The starting design is a 64-residue minibinder that rests a helix and several strands against a DUF424 domain-containing protein from unclassified Candidatus Bathyarchaeota.

Target sequence, possibly one domain of the protein: MRDKGEFHPSIPCVSVYVNIWRWPRCVMVSVCDEELLGKVLREGDLVFEVNEKFYKGSRMTVEEALVHLRNCNIANLVGEKIVEAAIKEKIVHPEAVIRIAGIPHAQIVRM

Starting binder: QVGHINGLDPTIVVPKSEAEEKKKKLREMLSDMYDSPDFEVTLEGRESEDGKRVNFNLRIRVKQ

Here is the predicted structure of the unmutated complex.
Amino acid sequence: MRDKGEFHPSIPCVSVYVNIWRWPRCVMVSVCDEELLGKVLREGDLVFEVNEKFYKGSRMTVEEALVHLRNCNIANLVGEKIVEAAIKEKIVHPEAVIRIAGIPHAQIVRM
Amino acid sequence: QVGHINGLDPTIVVPKSEAEEKKKKLREMLSDMYDSPDFEVTLEGRESEDGKRVNFNLRIRVKQ
Repeated sequence: MRDKGEFHPSIPCVSVYVNIWRWPRCVMVSVCDEELLGKVLREGDLVFEVNEKFYKGSRMTVEEALVHLRNCNIANLVGEKIVEAAIKEKIVHPEAVIRIAGIPHAQIVRM
Repeated sequence: QVGHINGLDPTIVVPKSEAEEKKKKLREMLSDMYDSPDFEVTLEGRESEDGKRVNFNLRIRVKQ
């Protein structure tokens, strides 16, 4: 029954870091694609650090991260995987995305 | 312009007539973050070129 040759199902992979900050009036979530952690992105006068204190939290799948993004007031996203997924799920408008050294970044603010 | 912080270009865009009320509400939501020893938080509003809207940028820097 489990024949091969049809197609390789996508297996949800742990691929992002998610850090969560909870205050009485605000929930903030920071997400980066795992390979970006600690990198410094430079383009012209812009310097964007994928800061470990800000982004290094729990590792999880993109699908798990999206749950947190739906339940926060502020989110900071960096990376092709998480940003494309957030656009697909209509959490982020494509017009709110900037690219720094080819890497997409978006912020969500929800009151 | 030096982007040592995360969230370099976050924008909330509102009509100019709503800008002061929106800023107050954002500052209230962010109050605990402003008080946190872990973050430097800046909320700036800039008028659009046509003067009809205000763009708010939220910048968050992790303190060392």

Along the binder's helix, K22, K25 and L26 gather around target M111, M29 lies against target C26, N73, I74 and M111, and D32 and M33 meet target W23. From the binder's strands, F39 nestles among target W21, W23, M28 and F54, while I60 and V62 also reach F54. Binder L8, P10 and I12 extend the interface across target L46, F48, Q107 and V109.

All structures and outcomes here come from computation, and none has been checked by experiment. Each trial edits the best design so far, called the template.

Problem: What happens when the binder's helix receives K25W and D32L?

Solution: The pair is predicted to diminish binding sharply. Binder K25 lies against target M111 and D32 against target W23 in the template, but the variant cannot be placed reliably, so its contacts are unknown. Hydrophobic neighbors apparently do not guarantee that more hydrophobic side chains will fit, though either edit could be responsible. Neither is kept.

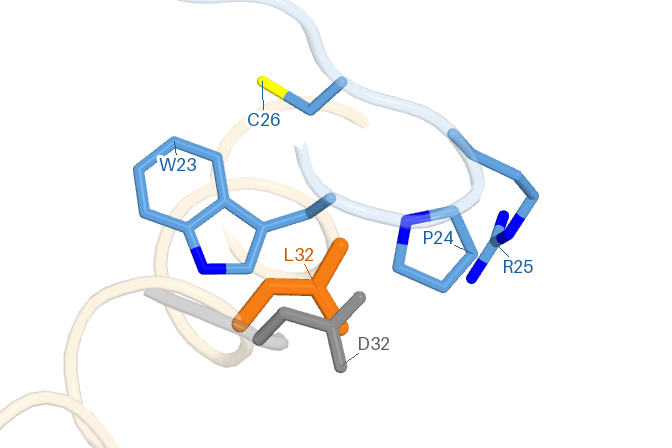
Binder edit D32L is shown with the old side chain in gray, the new one in orange, and target W23, P24, R25 and C26 in blue. Only one of the repeated predictions is pictured each time, with dashes for its possible hydrogen bonds; only those that persist from model to model count as bonds in the text.

Problem: How does the binder fare with Q1A at its N-terminus and M29Q and M33S in its helix?

Solution: The result is a large predicted loss, and the template stays. Binder Q1 has no stable partner, whereas M29 fills the patch around target I74 and M33 covers target W23 and M28. No dependable pose emerges for the variant. Replacing both methionines with polar residues plausibly removes nonpolar surface that seats the helix.

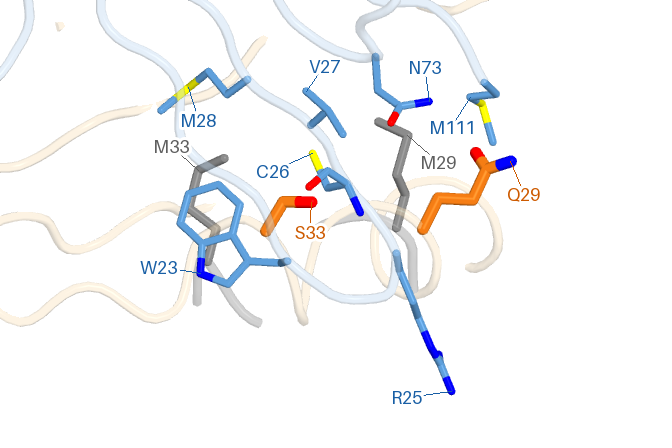
M29Q and M33S are overlaid on the template's pose beside target W23, C26, M28, N73 and M111.

Problem: What follows from N6G in a binder loop and D9S in its second strand?

Solution: Predicted binding is essentially unchanged, so neither edit is kept. Binder position 6 only grazes the target before and after. The new S9 hydrogen-bonds to the backbone of target A96 and Q107, and binder H4 and I5 gain backbone hydrogen bonds. However, binder P10 leaves target Q107 and V62 leaves target K53 and F54, so gains and losses may cancel.

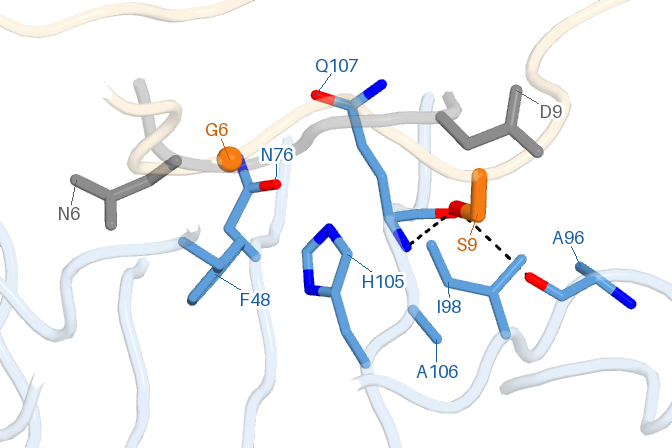
N6G and D9S appear with target F48, N76, A96, H105 and Q107.

Problem: What is the effect of M33I in the helix with K63R near the binder's C-terminus?

Solution: These edits are expected to enhance affinity, and both enter the template. Binder I33 retains target W23 but gives up M28. The binder shifts, bringing its L30 onto target I74 and its I60 onto target M28 and I74, while its P10 loses target Q107. Position 63 merely brushes target K53 either way. The shorter, branched isoleucine may let neighboring hydrophobic residues settle closer, although its effect is not separated from that of K63R.

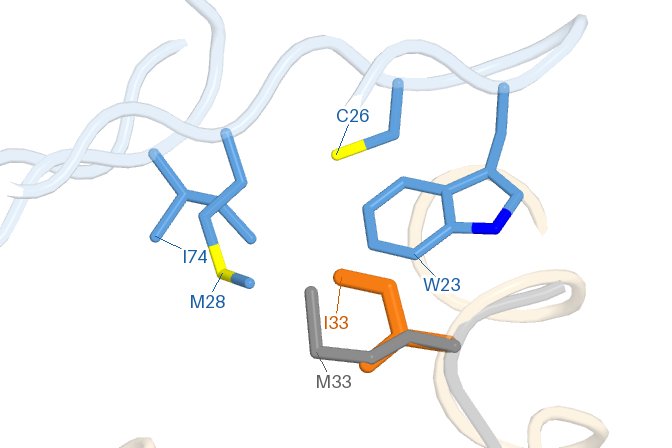
M33I is drawn among target W23, C26, M28 and I74.

Problem: How do the loop edits N6L and Q64G perform alongside F39Y in the third strand?

Solution: Predicted binding is greatly reduced, and the edits are dropped. Binder Y39 hydrogen-bonds to target W21 and keeps M28 and F54, but lacks the phenylalanine's contact with W23. Binder I60 also loses target M28, L6 reaches target F54, and G64 gives up only faint contacts. The added hydroxyl may disturb the aromatic cluster, but the mixed contact changes do not fully explain so large a loss.

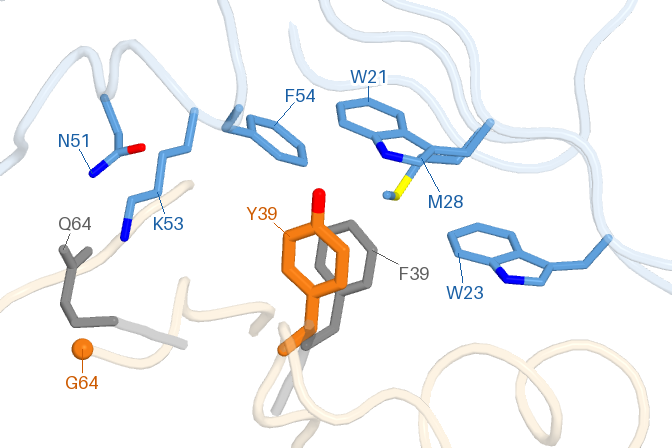
F39Y and Q64G are shown with target W21, W23, M28, N51, K53 and F54.

Problem: What does D9S do when paired with Q1G at the binder's N-terminus?

Solution: Expected affinity stays about level, leaving the template as it is. In a shifted pose, binder S9 makes a backbone hydrogen bond to target Q107, where D9 only skims target E95 and A96. Position 1 remains peripheral. Binder H4 and N6 pick up target E49 and F54, respectively, yet these additions bring no clear predicted benefit.

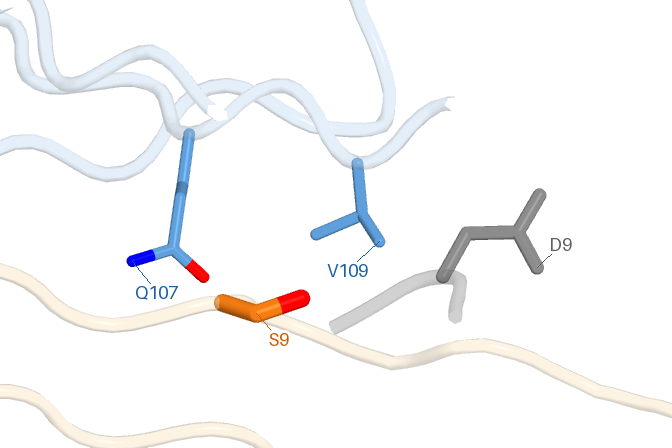
D9S appears near target Q107 and V109, with the old binder overlaid on the new pose.

Problem: What comes of combining D32S in the helix with the strand edits F39V and I60L?

Solution: The combination is expected to hurt badly and is discarded. Binder V39 still meets target W21 and W23 but no longer reaches M28 or F54. Binder L60 trades target I74 for F54, S32 moves from target W23 to P24, and L30 loses target I74. Valine is probably too small to span the patch that phenylalanine covers, though the other edits may contribute.

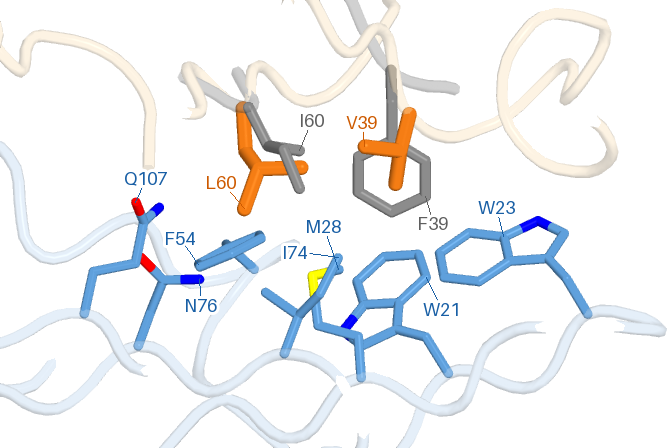
F39V and I60L are drawn against target W21, W23, M28, F54 and I74.

Problem: How does the binder respond to L26E and L30V, a helical turn apart?

Solution: A steep loss is predicted, so both leucines stay. In the template, binder L26 contacts target M111 and L30 contacts target I74; the variant has no trustworthy placement. Putting a carboxylate beside methionine while shortening a nearby side chain would plausibly weaken the helix's hydrophobic face.

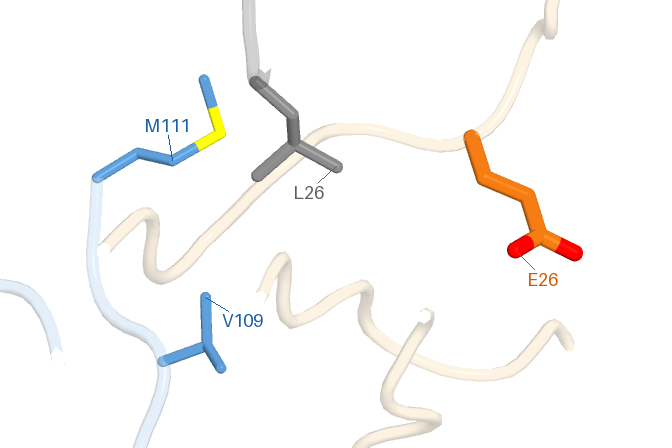
L26E is overlaid on the template's pose next to target V109 and M111.

Problem: What happens with N6L in the loop plus D32Y and I33K in the helix?

Solution: This set is expected to reduce affinity severely and is not kept. Binder N6 is marginal in the template, but D32 and I33 both lean on target W23. The variant's pose is uncertain. A charged lysine may suit that nonpolar site poorly, and tyrosine may crowd it.

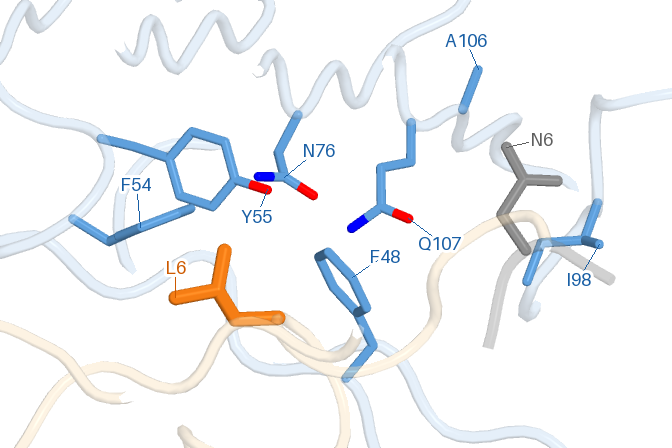
N6L is superimposed on the template's pose near target F48, F54, N76, I98 and Q107.

Problem: What results from introducing two aspartates, E28D in the helix and F39D in the third strand?

Solution: Predicted binding falls far below that of the template, which is retained. Binder E28 only grazes target R25, while F39 sits among target W21, W23, M28 and F54. No reliable arrangement is found afterward. F39D is the likelier cause, since burying a small, charged group in place of an aromatic ring costs both packing and hydration.

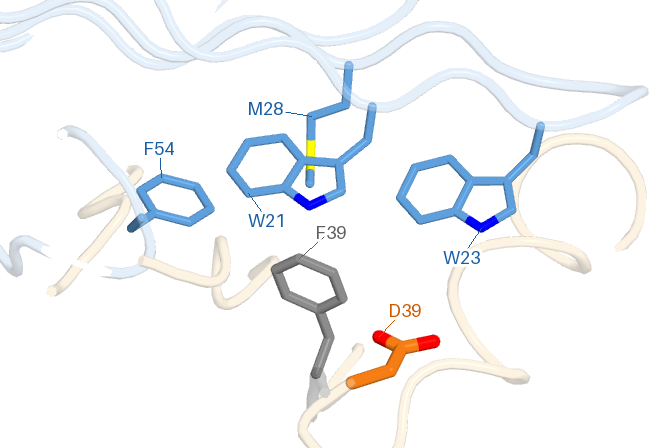
F39D is overlaid on the template's pose among target W21, W23, M28 and F54.

Problem: How do Q1P and V2I at the N-terminus fare together with K22A in the helix?

Solution: They are predicted to diminish binding and are left behind. Binder positions 1 and 2 lose their fleeting target contacts, and A22 scarcely reaches target M111, against which the longer lysine rests. Binder L30 also parts from target I74. Thinner packing may explain the decline, but no single edit can be blamed.

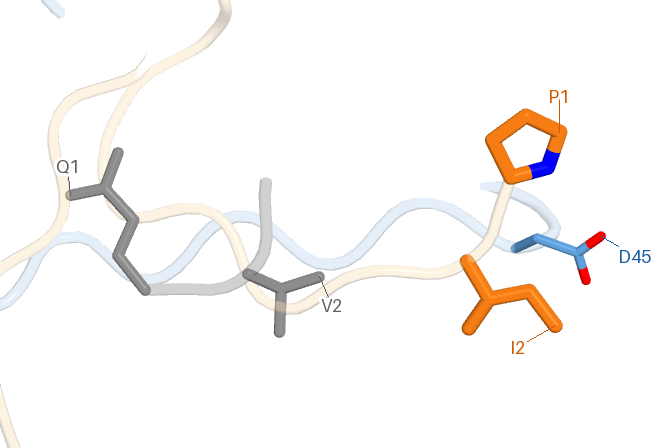
Q1P and V2I appear near target D45, with the old binder superimposed on the new pose.

Problem: What is the effect of the helix edits K25M and I33F?

Solution: They bring a large predicted loss, and the template stands. Binder M25 contacts target M111 just as lysine does. Binder F33 extends beyond target W23 to M28 and I74, the very residues that binder I60 now abandons for target F54. The ring may displace its neighbor, so that a gain in local contact comes at the expense of the overall fit.

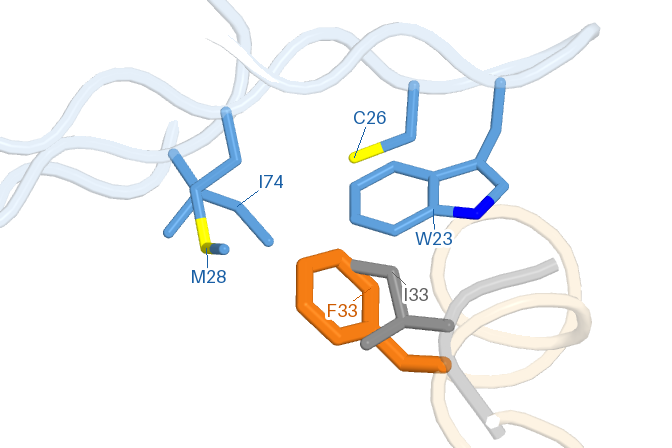
I33F is shown with target W23, C26, M28 and I74.

Problem: What follows from T11I in the second strand with L26W and D32M in the helix?

Solution: Expected affinity drops steeply, and none of the edits is kept. Binder T11 lies at the fringe of the interface, L26 against target M111 and D32 against target W23. The variant cannot be positioned with confidence. Tryptophan may be too bulky at position 26, or the aspartate at 32 may matter; this trial cannot tell.

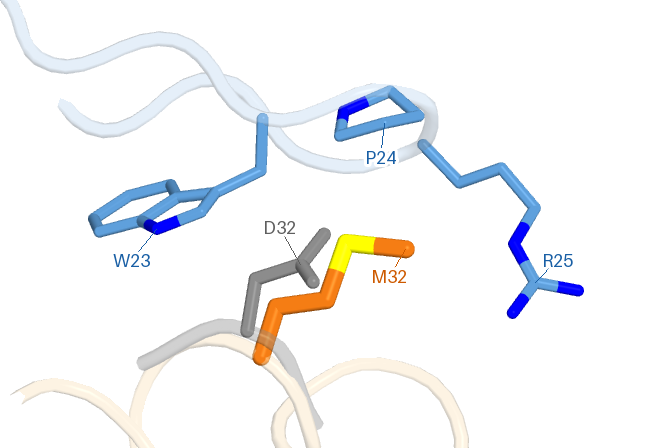
D32M is drawn beside target W23, P24 and R25.

Problem: How does the binder fare with H4F in its first strand, N6L in the following loop and F39D in its third strand?

Solution: These edits are expected to hurt greatly, so the template is retained. Binder H4 and N6 make only glancing contacts beforehand, and no convincing pose remains afterward. As in the earlier F39D trial, removing the ring from the cluster around target W21 and W23 is the probable cause, and the added hydrophobic residues do not compensate.

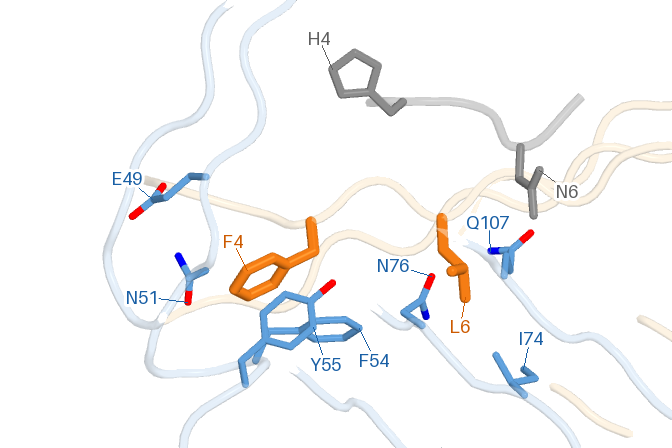
H4F and N6L are overlaid on the template's pose near target E49, N51, F54, Y55 and N76.

Problem: What happens with Q1G at the N-terminus, G3Q in the first strand and P10V in the second?

Solution: The edits are predicted to boost binding, and all join the template. Binder G3 and P10 have no steady partners beforehand. In the shifted pose, Q3 forms backbone-to-backbone hydrogen bonds with target D45 and V47 and rests on L46, while V10 meets target Q107. Binder I5 pairs with the backbone of target V47 and E49, and G1 only brushes target D45. Binder L30 loses target I74, and L58 loses its hydrogen bond to target Q107. Glycine is very flexible and proline lacks a backbone NH, so replacing them plausibly favors regular strands that can pair with the target. The credit belongs to the set.

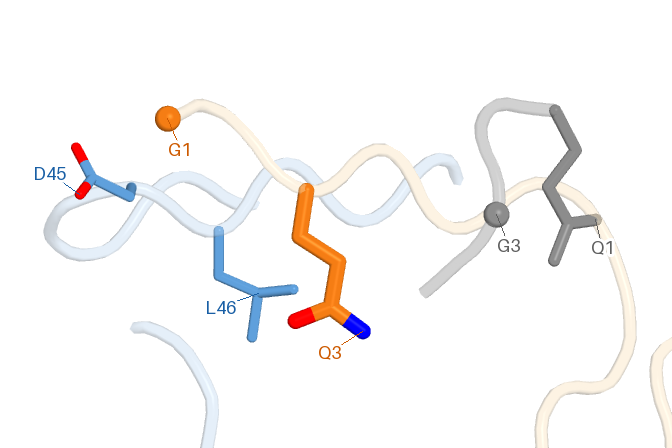
G3Q and Q1G appear with target D45 and L46, with the old binder overlaid on the new pose.

Problem: What do K22A and K25R do in the helix of this template?

Solution: Predicted binding is about the same, and the edits are not adopted. Binder A22 largely loses target M111, while binder R25 preserves the lysine's contact with it, probably through a similarly long aliphatic stem. K22 therefore seems dispensable, at least with this arginine nearby.

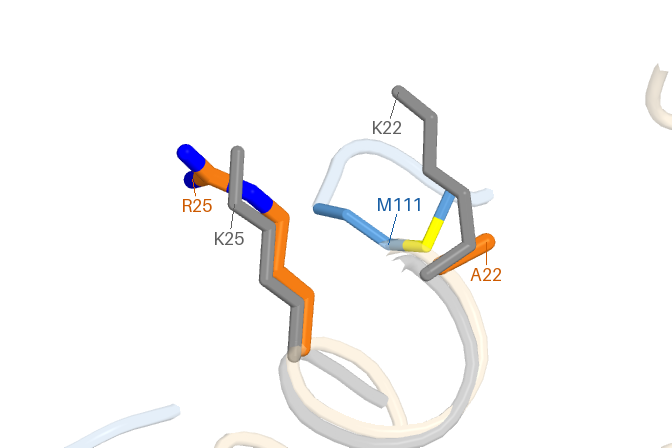
K25R and K22A are shown beside target M111.

The best design overall carries Q1G, G3Q, P10V, M33I and K63R, and is predicted to bind far better than the starting design, with a confidently modelled interface.

Final binder: GVQHINGLDVTIVVPKSEAEEKKKKLREMLSDIYDSPDFEVTLEGRESEDGKRVNFNLRIRVRQ

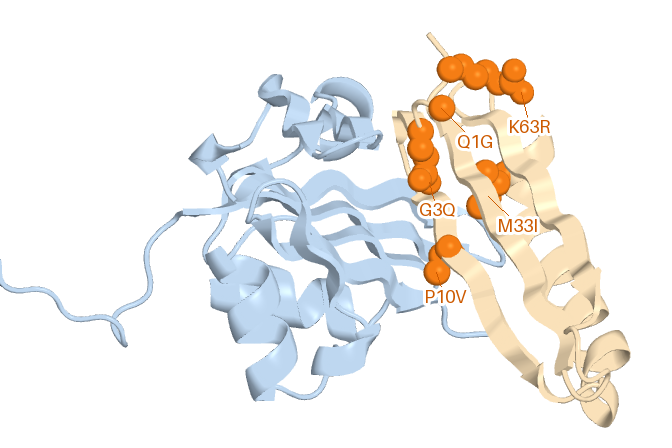
The final complex has the target in pale blue and the binder in pale orange, with side chains that differ from the start as orange spheres.

The predictions favor a binder that combines closely fitted hydrophobic packing with strand pairing. At the center, they favor phenylalanine at binder position 39 against target W21, W23, M28 and F54, supported by aliphatic I60 and V62. On the helix, they favor L26 against target M111, M29 against the patch around target I74, and a medium-sized nonpolar residue such as I33 against target W23. Binder D32 forms a salt bridge with target R25 in the final model, which may explain why every variant replacing it fares poorly. Binder position 25 appears to suit lysine or arginine.

Near the binder's N-terminus, the predictions favor strand-compatible residues, with Q3 and I5 pairing along target D45 to E49 and V10 resting on target Q107. They disfavor variants that put polar or charged residues at binder positions 26, 29 or 33, large aromatics along the helix's contact face, leucine at 6, or tyrosine, valine or aspartate at 39. Because these edits all occur in combinations, each single-position preference remains an inference.